# A minibinder for the nascent polypeptide-associated complex protein

The starting design, a 65-residue minibinder, lays a strand and a helix against the nascent polypeptide-associated complex protein of Thermoplasma volcanium.

Target: MIPGRMNSREMRRLMAQMGIKSTEMDDVKKVIFVGKEKDYVIENAQVTMIEAQGVKTFQVVGDFRETPKKQEGKKEETFPEDDIKLVMDQTGVAREKAIEALKAASGEPAQAILNLTQK

Starting design: PIIVYTEQPRGGRLEQRFRASRDVTERQIRLHARIIRLMHPDYSVRSEELRREDGRLVLDLVLER

Predicted starting complex, target first:
């Protein structure tokens, strides 16, 4: 008999006796923890939420890595990077303003450039 | 209150880290570490270190079999 060999029914019963709820979050593929000085990324993640006595613990298993903080980016824009650069190059505006202009122009860089240059 | 648990297998050892939100007590983080150990019954505790980072509890364990 191998120590710690427990069928899932015995494990669930033991956890239930302790008031522990376990939920597998099968649709989660990547977990990103945004830290003060660095981010923590777990790829190919398997996430289990364990809840006991009013506290939720997220067990995250996967390919763990730390990444340096990148410059603050706003939410990822839906526009191709080439289009954003075109607007910036043609108008001289900052990236955030180029993204705003593209949004107002429904993703069309020619219209965004016109809007920025005409007032 | 939230705890984030990550683990890293290193051969016959299992490195565990529990990171707690500010509203988690020492008693709560240790309880959840014990709960996770139920999932690893063939391991024993090699080391355990509790510390604070920016007012939040961090519990590091190394288990071995």
């Amino acid at each position: 008999m191998i120590p710690g060999r427990m069928n899932s029914r015995e494990m669930r019963r033991l956890m239930a006796q302790m008031g522990i709820k376990s939920t597998e979050m099968d649709d989660v593929k990547k977990v990103i923890f945004v830290g003060k000085e660095k981010d923590y990324v777990i790829e190919n993640a398997q996430v289990t939420m364990i809840e006991a006595q009013g506290v939720k613990t997220f067990q995250v298993v996967g390919d763990f890595r730390e990444t340096p903080k990148k410059q603050e980016g706003k939410k990822e824009e839906t526009f191709p990077e080439d289009d954003i650069k075109l607007v910036m190059d043609q108008t001289g505006v900052a990236r955030e303003k180029a993204i705003e202009a593209l949004k107002a122009a429904s993703g069309e860089p020619a219209q965004a450039i016109l809007n920025l240059t005409q007032k | 209150p939230i705890i984030v648990y990550t683990e890293q297998p290193r051969g016959g050892r299992l490195e565990q880290r529990f990171r707690a939100s500010r509203d988690v007590t020492e008693r709560q983080i240790r309880l959840h570490a014990r709960i996770i150990r139920l999932m690893h019954p063939d391991y024993s505790v090699r080391s355990e270190e509790l510390r604070r980072e920016d007012g939040r509890l961090v519990l590091d364990l190394v288990l071995e079999r």

The binder's first strand pairs through backbone hydrogen bonds with target K56, F58 and V60. Its helix covers target I20, I50, A52, Q53, V55 and T57. Residues belong to the binder unless marked as the target's. All structures and outcomes here are a model's predictions, plausible but untested by experiment.

## Mutant 1

Problem: Helix residue L38 grazes target M11 and M18. What does L38M do?

Solution: Predicted binding is unchanged, so leucine stays. The new side chain lies against both methionines, but apparently one hydrophobic residue serves as well as the other.

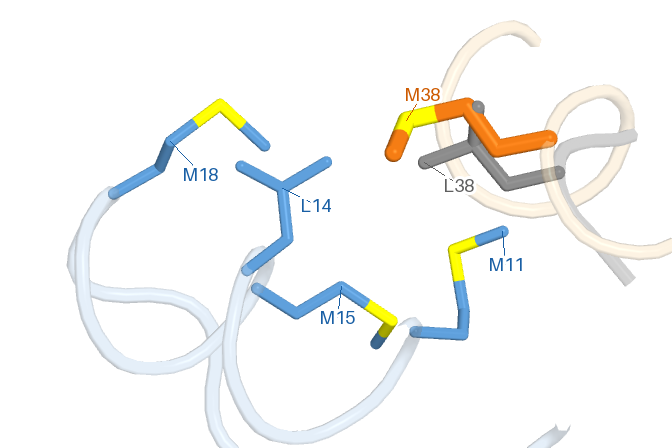
L38M, old side chain gray and new orange, with target M11, L14, M15 and M18 in blue. The close-ups each come from a single predicted structure, whose polar contacts are dashed; the text counts only contacts that most of the models share.

## Mutant 2

Problem: In the first strand, Y5 touches target Q59 and E7 touches target V61; third-strand V45 makes no lasting contact. How do Y5L, E7M and V45P fare?

Solution: Predicted binding is improved, and this becomes the working design. The contacts stay the same. Leucine and methionine may suit the strand's surface better than a bulky ring and a charge, but no substitution is isolated.

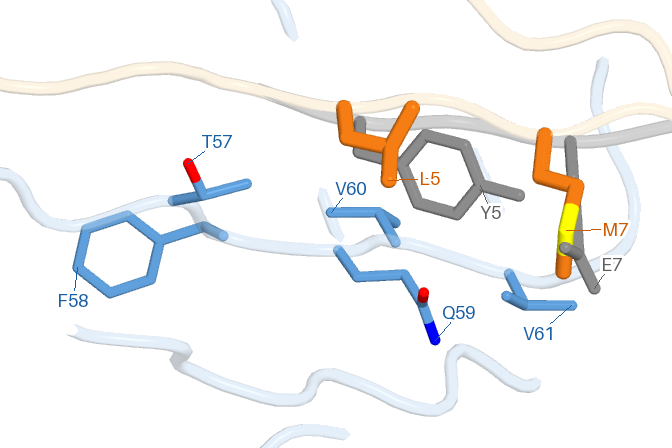
Y5L and E7M along target T57 to V61.

## Mutant 3

Problem: First-strand T6 rests on target F33. What follows from T6V?

Solution: Computed binding goes up, and V6 is kept. Valine reaches target I42 as well as F33. It resembles threonine in shape, with a methyl replacing the hydroxyl, which probably suits this nonpolar patch.

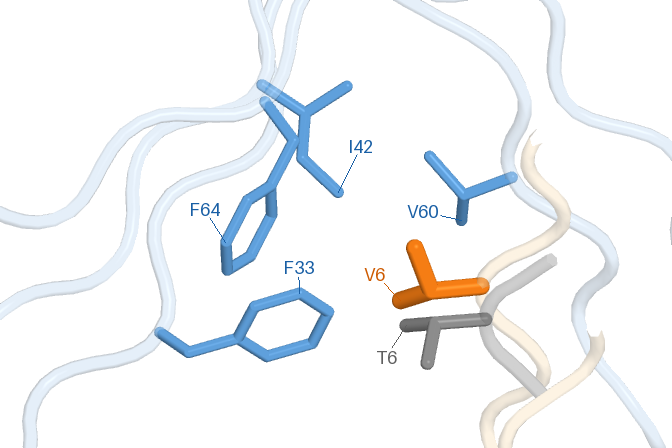
T6V with target F33, I42, V60 and F64.

## Mutant 4

Problem: First-strand Q8 brushes target F64, helix residue L31 touches target Q53, and fourth-strand V62 has no stable target contact. What about Q8R, L31Y and V62I?

Solution: Computed binding holds level, and none is kept. R8 meets target F64 and Y31 adds target A52, but losses elsewhere, including a hydrogen bond from H32, may offset this.

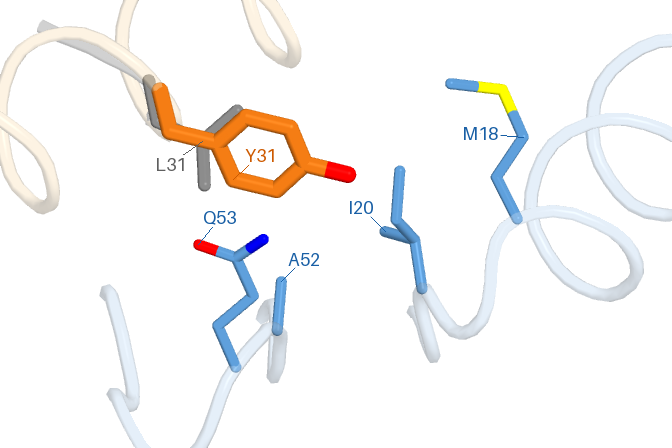
L31Y with target M18, I20, A52 and Q53.

## Mutant 5

Problem: What does Q8R do alone, at that faint contact with target F64?

Solution: It is expected neither to help nor to hurt, so Q8 stays. Arginine lies against target F64 and D42 gains a salt bridge with target R5, evidently for little net gain.

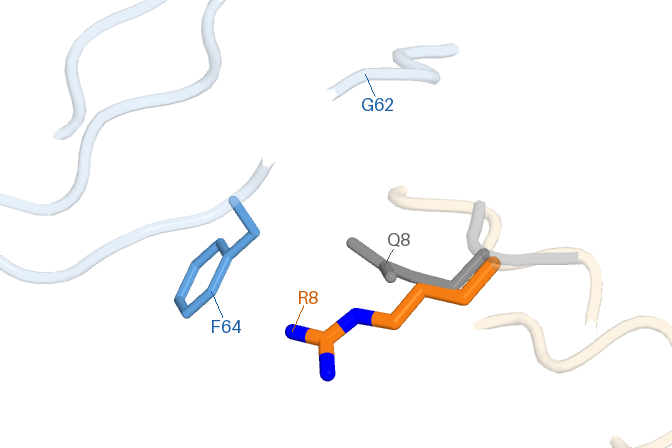
Q8R near target G62 and F64.

## Mutant 6

Problem: Helix residue H32 sits against target A52, V55 and T57 and hydrogen-bonds to all three. What happens with H32A?

Solution: Predicted binding is about the same, and H32 remains. Alanine only skims target T57. New contacts, P41 with target M11 and D42 with target R5, may compensate, or histidine's bonds may barely repay the cost of shedding water.

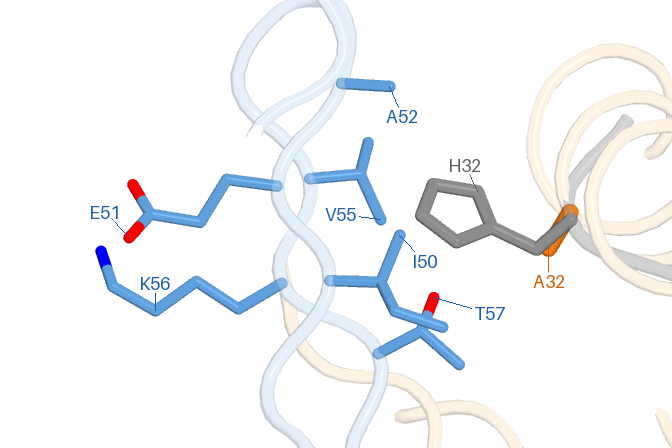
H32A with target A52, V55 and T57.

## Mutant 7

Problem: L31 leans on target Q53. How does L31Y fare alone?

Solution: Computed binding does not move, and leucine stays. Tyrosine touches only target Q53, so the larger ring seems to add nothing here.

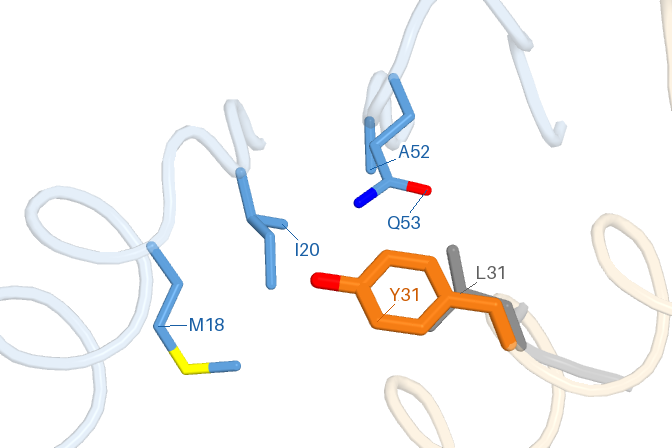
L31Y beside target A52 and Q53.

## Mutant 8

Problem: Terminal P1 touches target V55 and makes a backbone hydrogen bond with target K56. What does P1V do?

Solution: The mutant is predicted to bind worse and is dropped. The binder shifts: V1 moves onto target F58, I2 takes up target V55 and K56, and I3 loses them. Proline may help hold the strands in register.

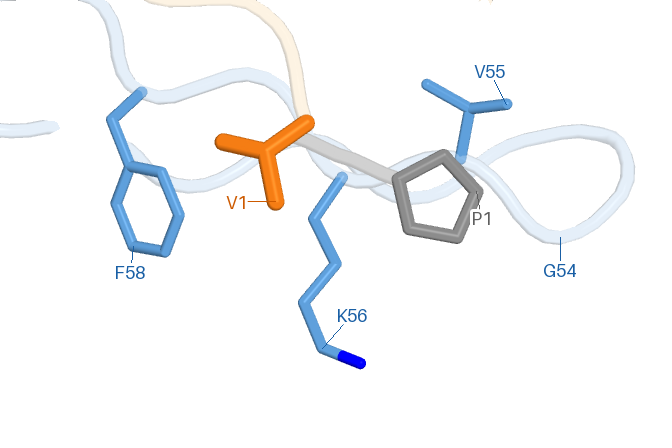
P1V with target V55, K56 and F58.

## Mutant 9

Problem: Q8 grazes target F64, L31 touches target Q53, and second-strand Q16 is off the interface. What comes of Q8R, Q16N and L31Y?

Solution: Predicted binding is unchanged, as is the working design. R8 settles on target F64 and Y31 adds target A52, but V6 loses target I42, perhaps cancelling the gains.

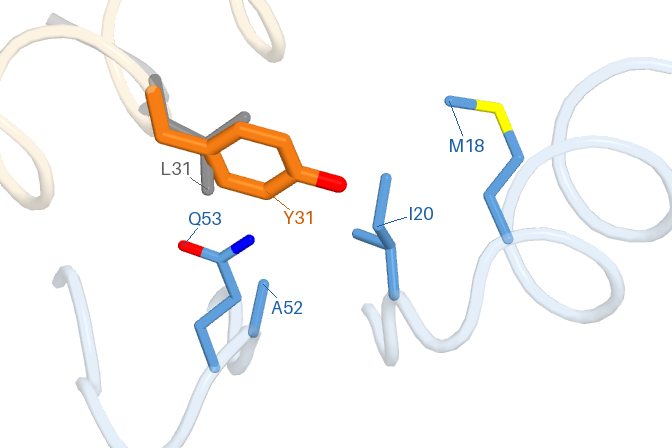
L31Y among target M18, I20, A52 and Q53.

## Mutant 10

Problem: L5 and M7 cover target Q59 and V61, while V6 meets target F33 and I42. What if L5Y, V6T and M7E restore the starting strand?

Solution: Predicted binding is reduced, so the reversal is discarded. Y5 keeps its backbone bonds, but T6 and E7 hardly reach the target, suggesting that this stretch needs nonpolar side chains.

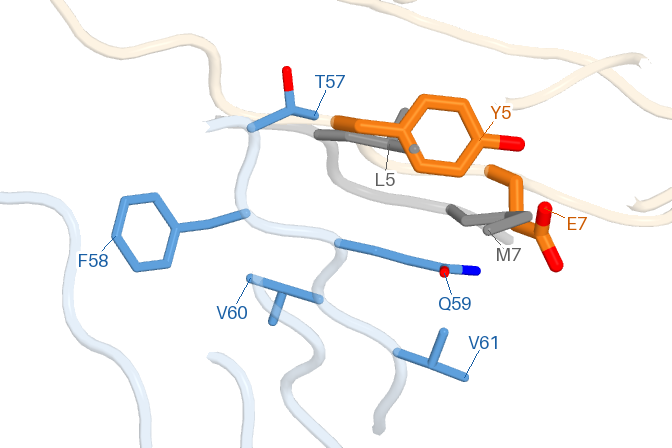
L5Y and M7E along target T57 to V61.

## Mutant 11

Problem: P1 contacts target V55 and K56, first-strand V4 rests on target F33, and Q8 brushes target F64. How do P1V, V4K and Q8V fare?

Solution: Computed binding goes down sharply, and none is kept. The model cannot place the binder reliably, leaving no contacts to interpret. P1V is already unfavorable alone, and a charge beside target F33 plausibly adds to the cost.

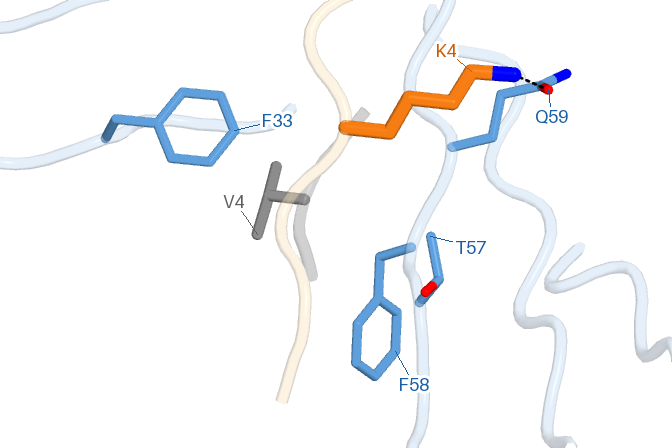
V4K with target F33 and F58.

## Mutant 12

Problem: P1 lies on target V55, V4 on target F33, and V6 on target F33 and I42. What about P1L, V4I and V6L?

Solution: They are predicted to destabilize the complex greatly and are dropped. L1 loses contact, I4 moves to target T57 and F58, and L6 to target Q59 and V60. The strand appears to slip out of register, although every replacement is hydrophobic.

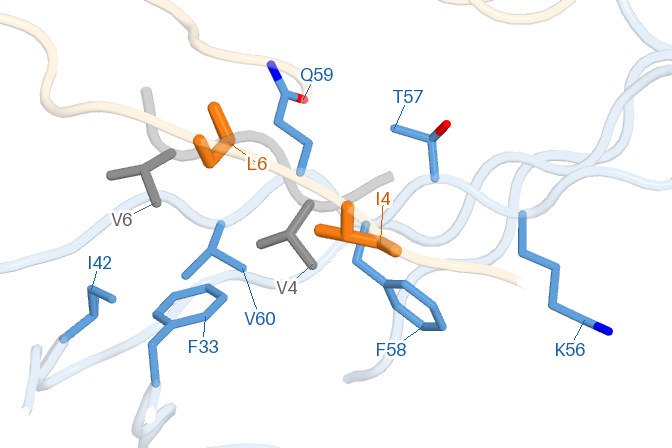
V6L and V4I with target F33, I42 and K56 to V60.

## Mutant 13

Problem: Q16 has no lasting target contact, L31 touches target Q53, and loop residue H40 grazes target Q59. What do Q16N, L31Y and H40N do?

Solution: Predicted binding is slightly improved, and all three enter the working design. Y31 adds target A52, L5 gains target T57, and I35 gains target I50. Neither asparagine holds the target, so the binder may simply seat better; no single substitution can take the credit.

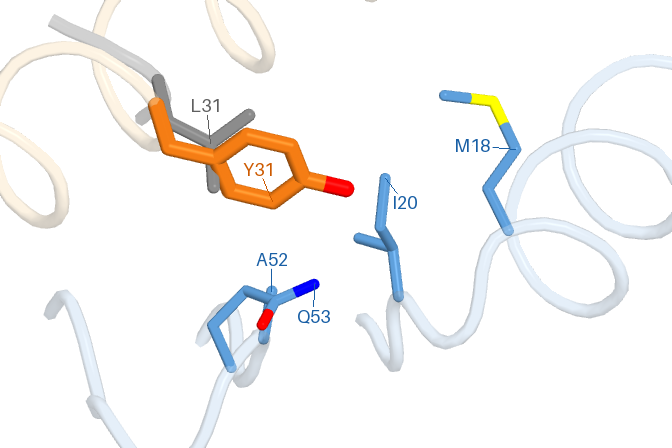
L31Y near target I20, A52 and Q53.

## Mutant 14

Problem: V6 meets target F33 and I42, Y31 covers target A52 and Q53, and H32 hydrogen-bonds to target A52 and T57. What follows from V6T, Y31L and H32L?

Solution: The mutant is predicted to bind far worse and is discarded. T6 makes only glancing contacts, L31 keeps just target Q53, and L32 touches target T57 without hydrogen bonds. Undoing T6V probably contributes, though the helix may share the cost.

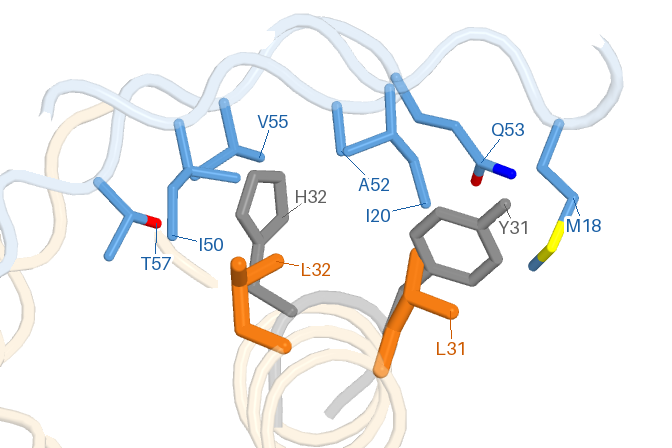
H32L and Y31L with target A52, Q53, V55 and T57.

## Mutant 15

Problem: M7 lies on target V61, its backbone bonded to target V60. What does M7V do?

Solution: Computed binding stays level, and M7 remains. Valine preserves both interactions and also touches target Q59, so a shorter nonpolar side chain seems sufficient.

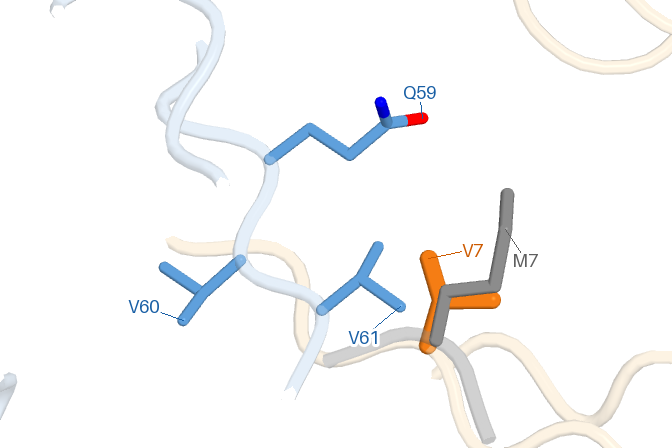
M7V with target Q59, V60 and V61.

## Mutant 16

Problem: L5 sits against target T57 and Q59. How does L5F fare?

Solution: It is expected to hurt severely, so leucine stays. Phenylalanine keeps the backbone bonds and target T57 but loses target Q59, while neighbors gain contacts. These changes do not explain so large a drop; perhaps a rigid ring fits poorly here.

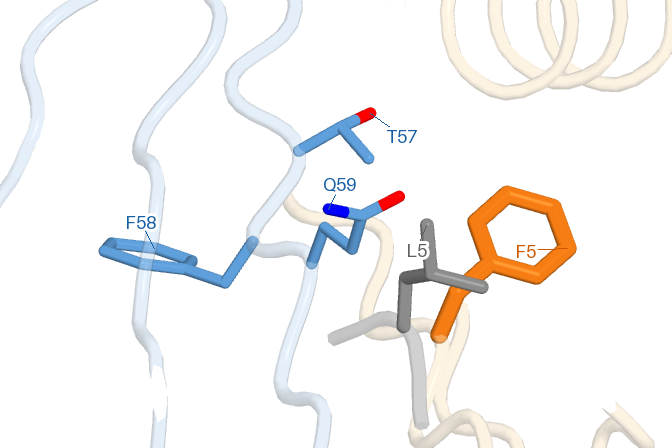
L5F with target T57, F58 and Q59.

## Mutant 17

Problem: P1 contacts target V55 and K56, V4 target F33, and Y31 target A52 and Q53. What comes of P1Q, V4I and Y31F?

Solution: Predicted binding is essentially unchanged, and none is adopted. Q1 preserves proline's contacts, I4 adds target F58, and F31 adds target I20. In this combination, neither proline nor the tyrosine hydroxyl seems essential.

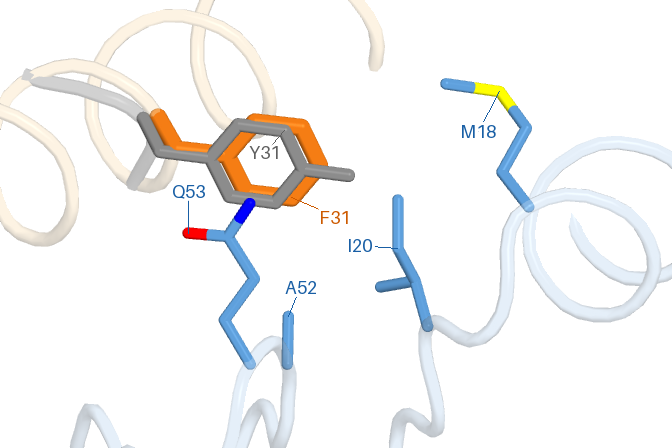
Y31F with target I20, A52 and Q53.

## Mutant 18

Problem: L5 touches target T57 and Q59, M7 target V61, and H32 target A52, V55 and T57. What about L5M, M7Y and H32Y?

Solution: Predicted binding is greatly reduced, and the working design stands. No dependable bound arrangement emerges. The tyrosines may crowd the interface, but there are no contacts to confirm it.

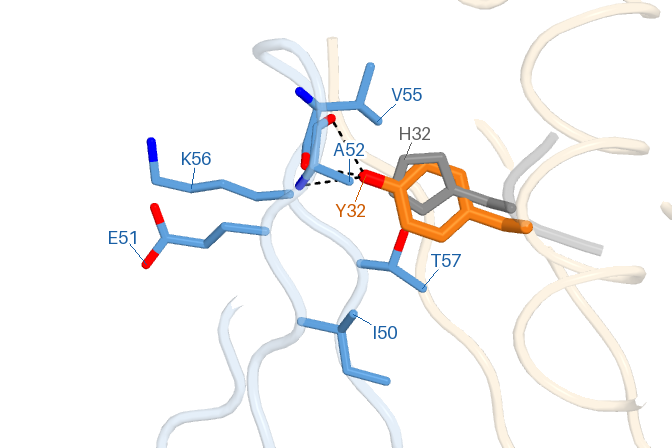
H32Y with target I50, A52, V55 and T57.

## Mutant 19

Problem: L5 rests on target T57 and Q59, V6 on target F33 and I42, and Y31 on target A52 and Q53. What do L5F, V6I and Y31F do?

Solution: Computed binding goes down steeply, and all are dropped. I6 adds target F64, but F5 loses target Q59 and F31 loses target A52. L5F is the likeliest cause, given its effect alone.

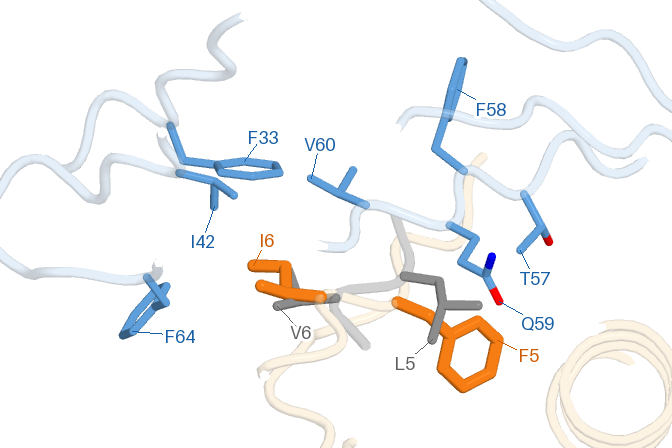
L5F and V6I with target F33, I42, T57, Q59 and F64.

## What the target wants

The best design is mutant 13, predicted to bind far better than the start, with moderate confidence in its modelled interface. It carries Y5L, T6V, E7M, Q16N, L31Y, H40N and V45P.

Final design: PIIVLVMQPRGGRLENRFRASRDVTERQIRYHARIIRLMNPDYSPRSEELRREDGRLVLDLVLER

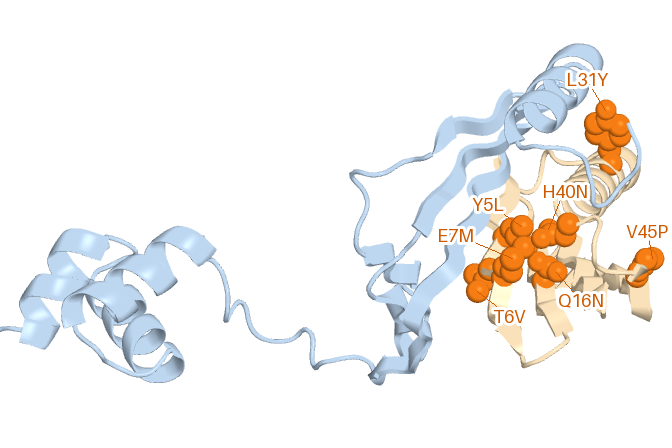
The final complex, target pale blue and binder pale orange, with side chains that differ from the start as orange spheres.

The predictions favor a nonpolar first strand paired in register with target K56, F58 and V60. On one face, V4 and V6 cover target F33, with V6 also reaching target I42; valine at 6 is the only gain traced to a single substitution. On the other, I3, L5 and M7 follow target V55, T57, Q59 and V61. Position 5 favors leucine, while 7 accepts methionine or valine. Position 1 keeps the register with proline or, in one combination, glutamine.

On the helix, hydrophobic I35, L38 and M39 cover target L14, M15, M18, I20 and I50. Position 31 accepts leucine or an aromatic ring, and 32 accepts histidine or alanine.

The predictions argue against phenylalanine at 5, threonine at 6 and valine at 1. Lysine at 4, leucine at 1 or 6, and leucine or tyrosine at 32 are suspect, though seen only in combinations. Extra contacts at 8 or 38 bring no computed gain: the fit of the paired strand appears to matter more.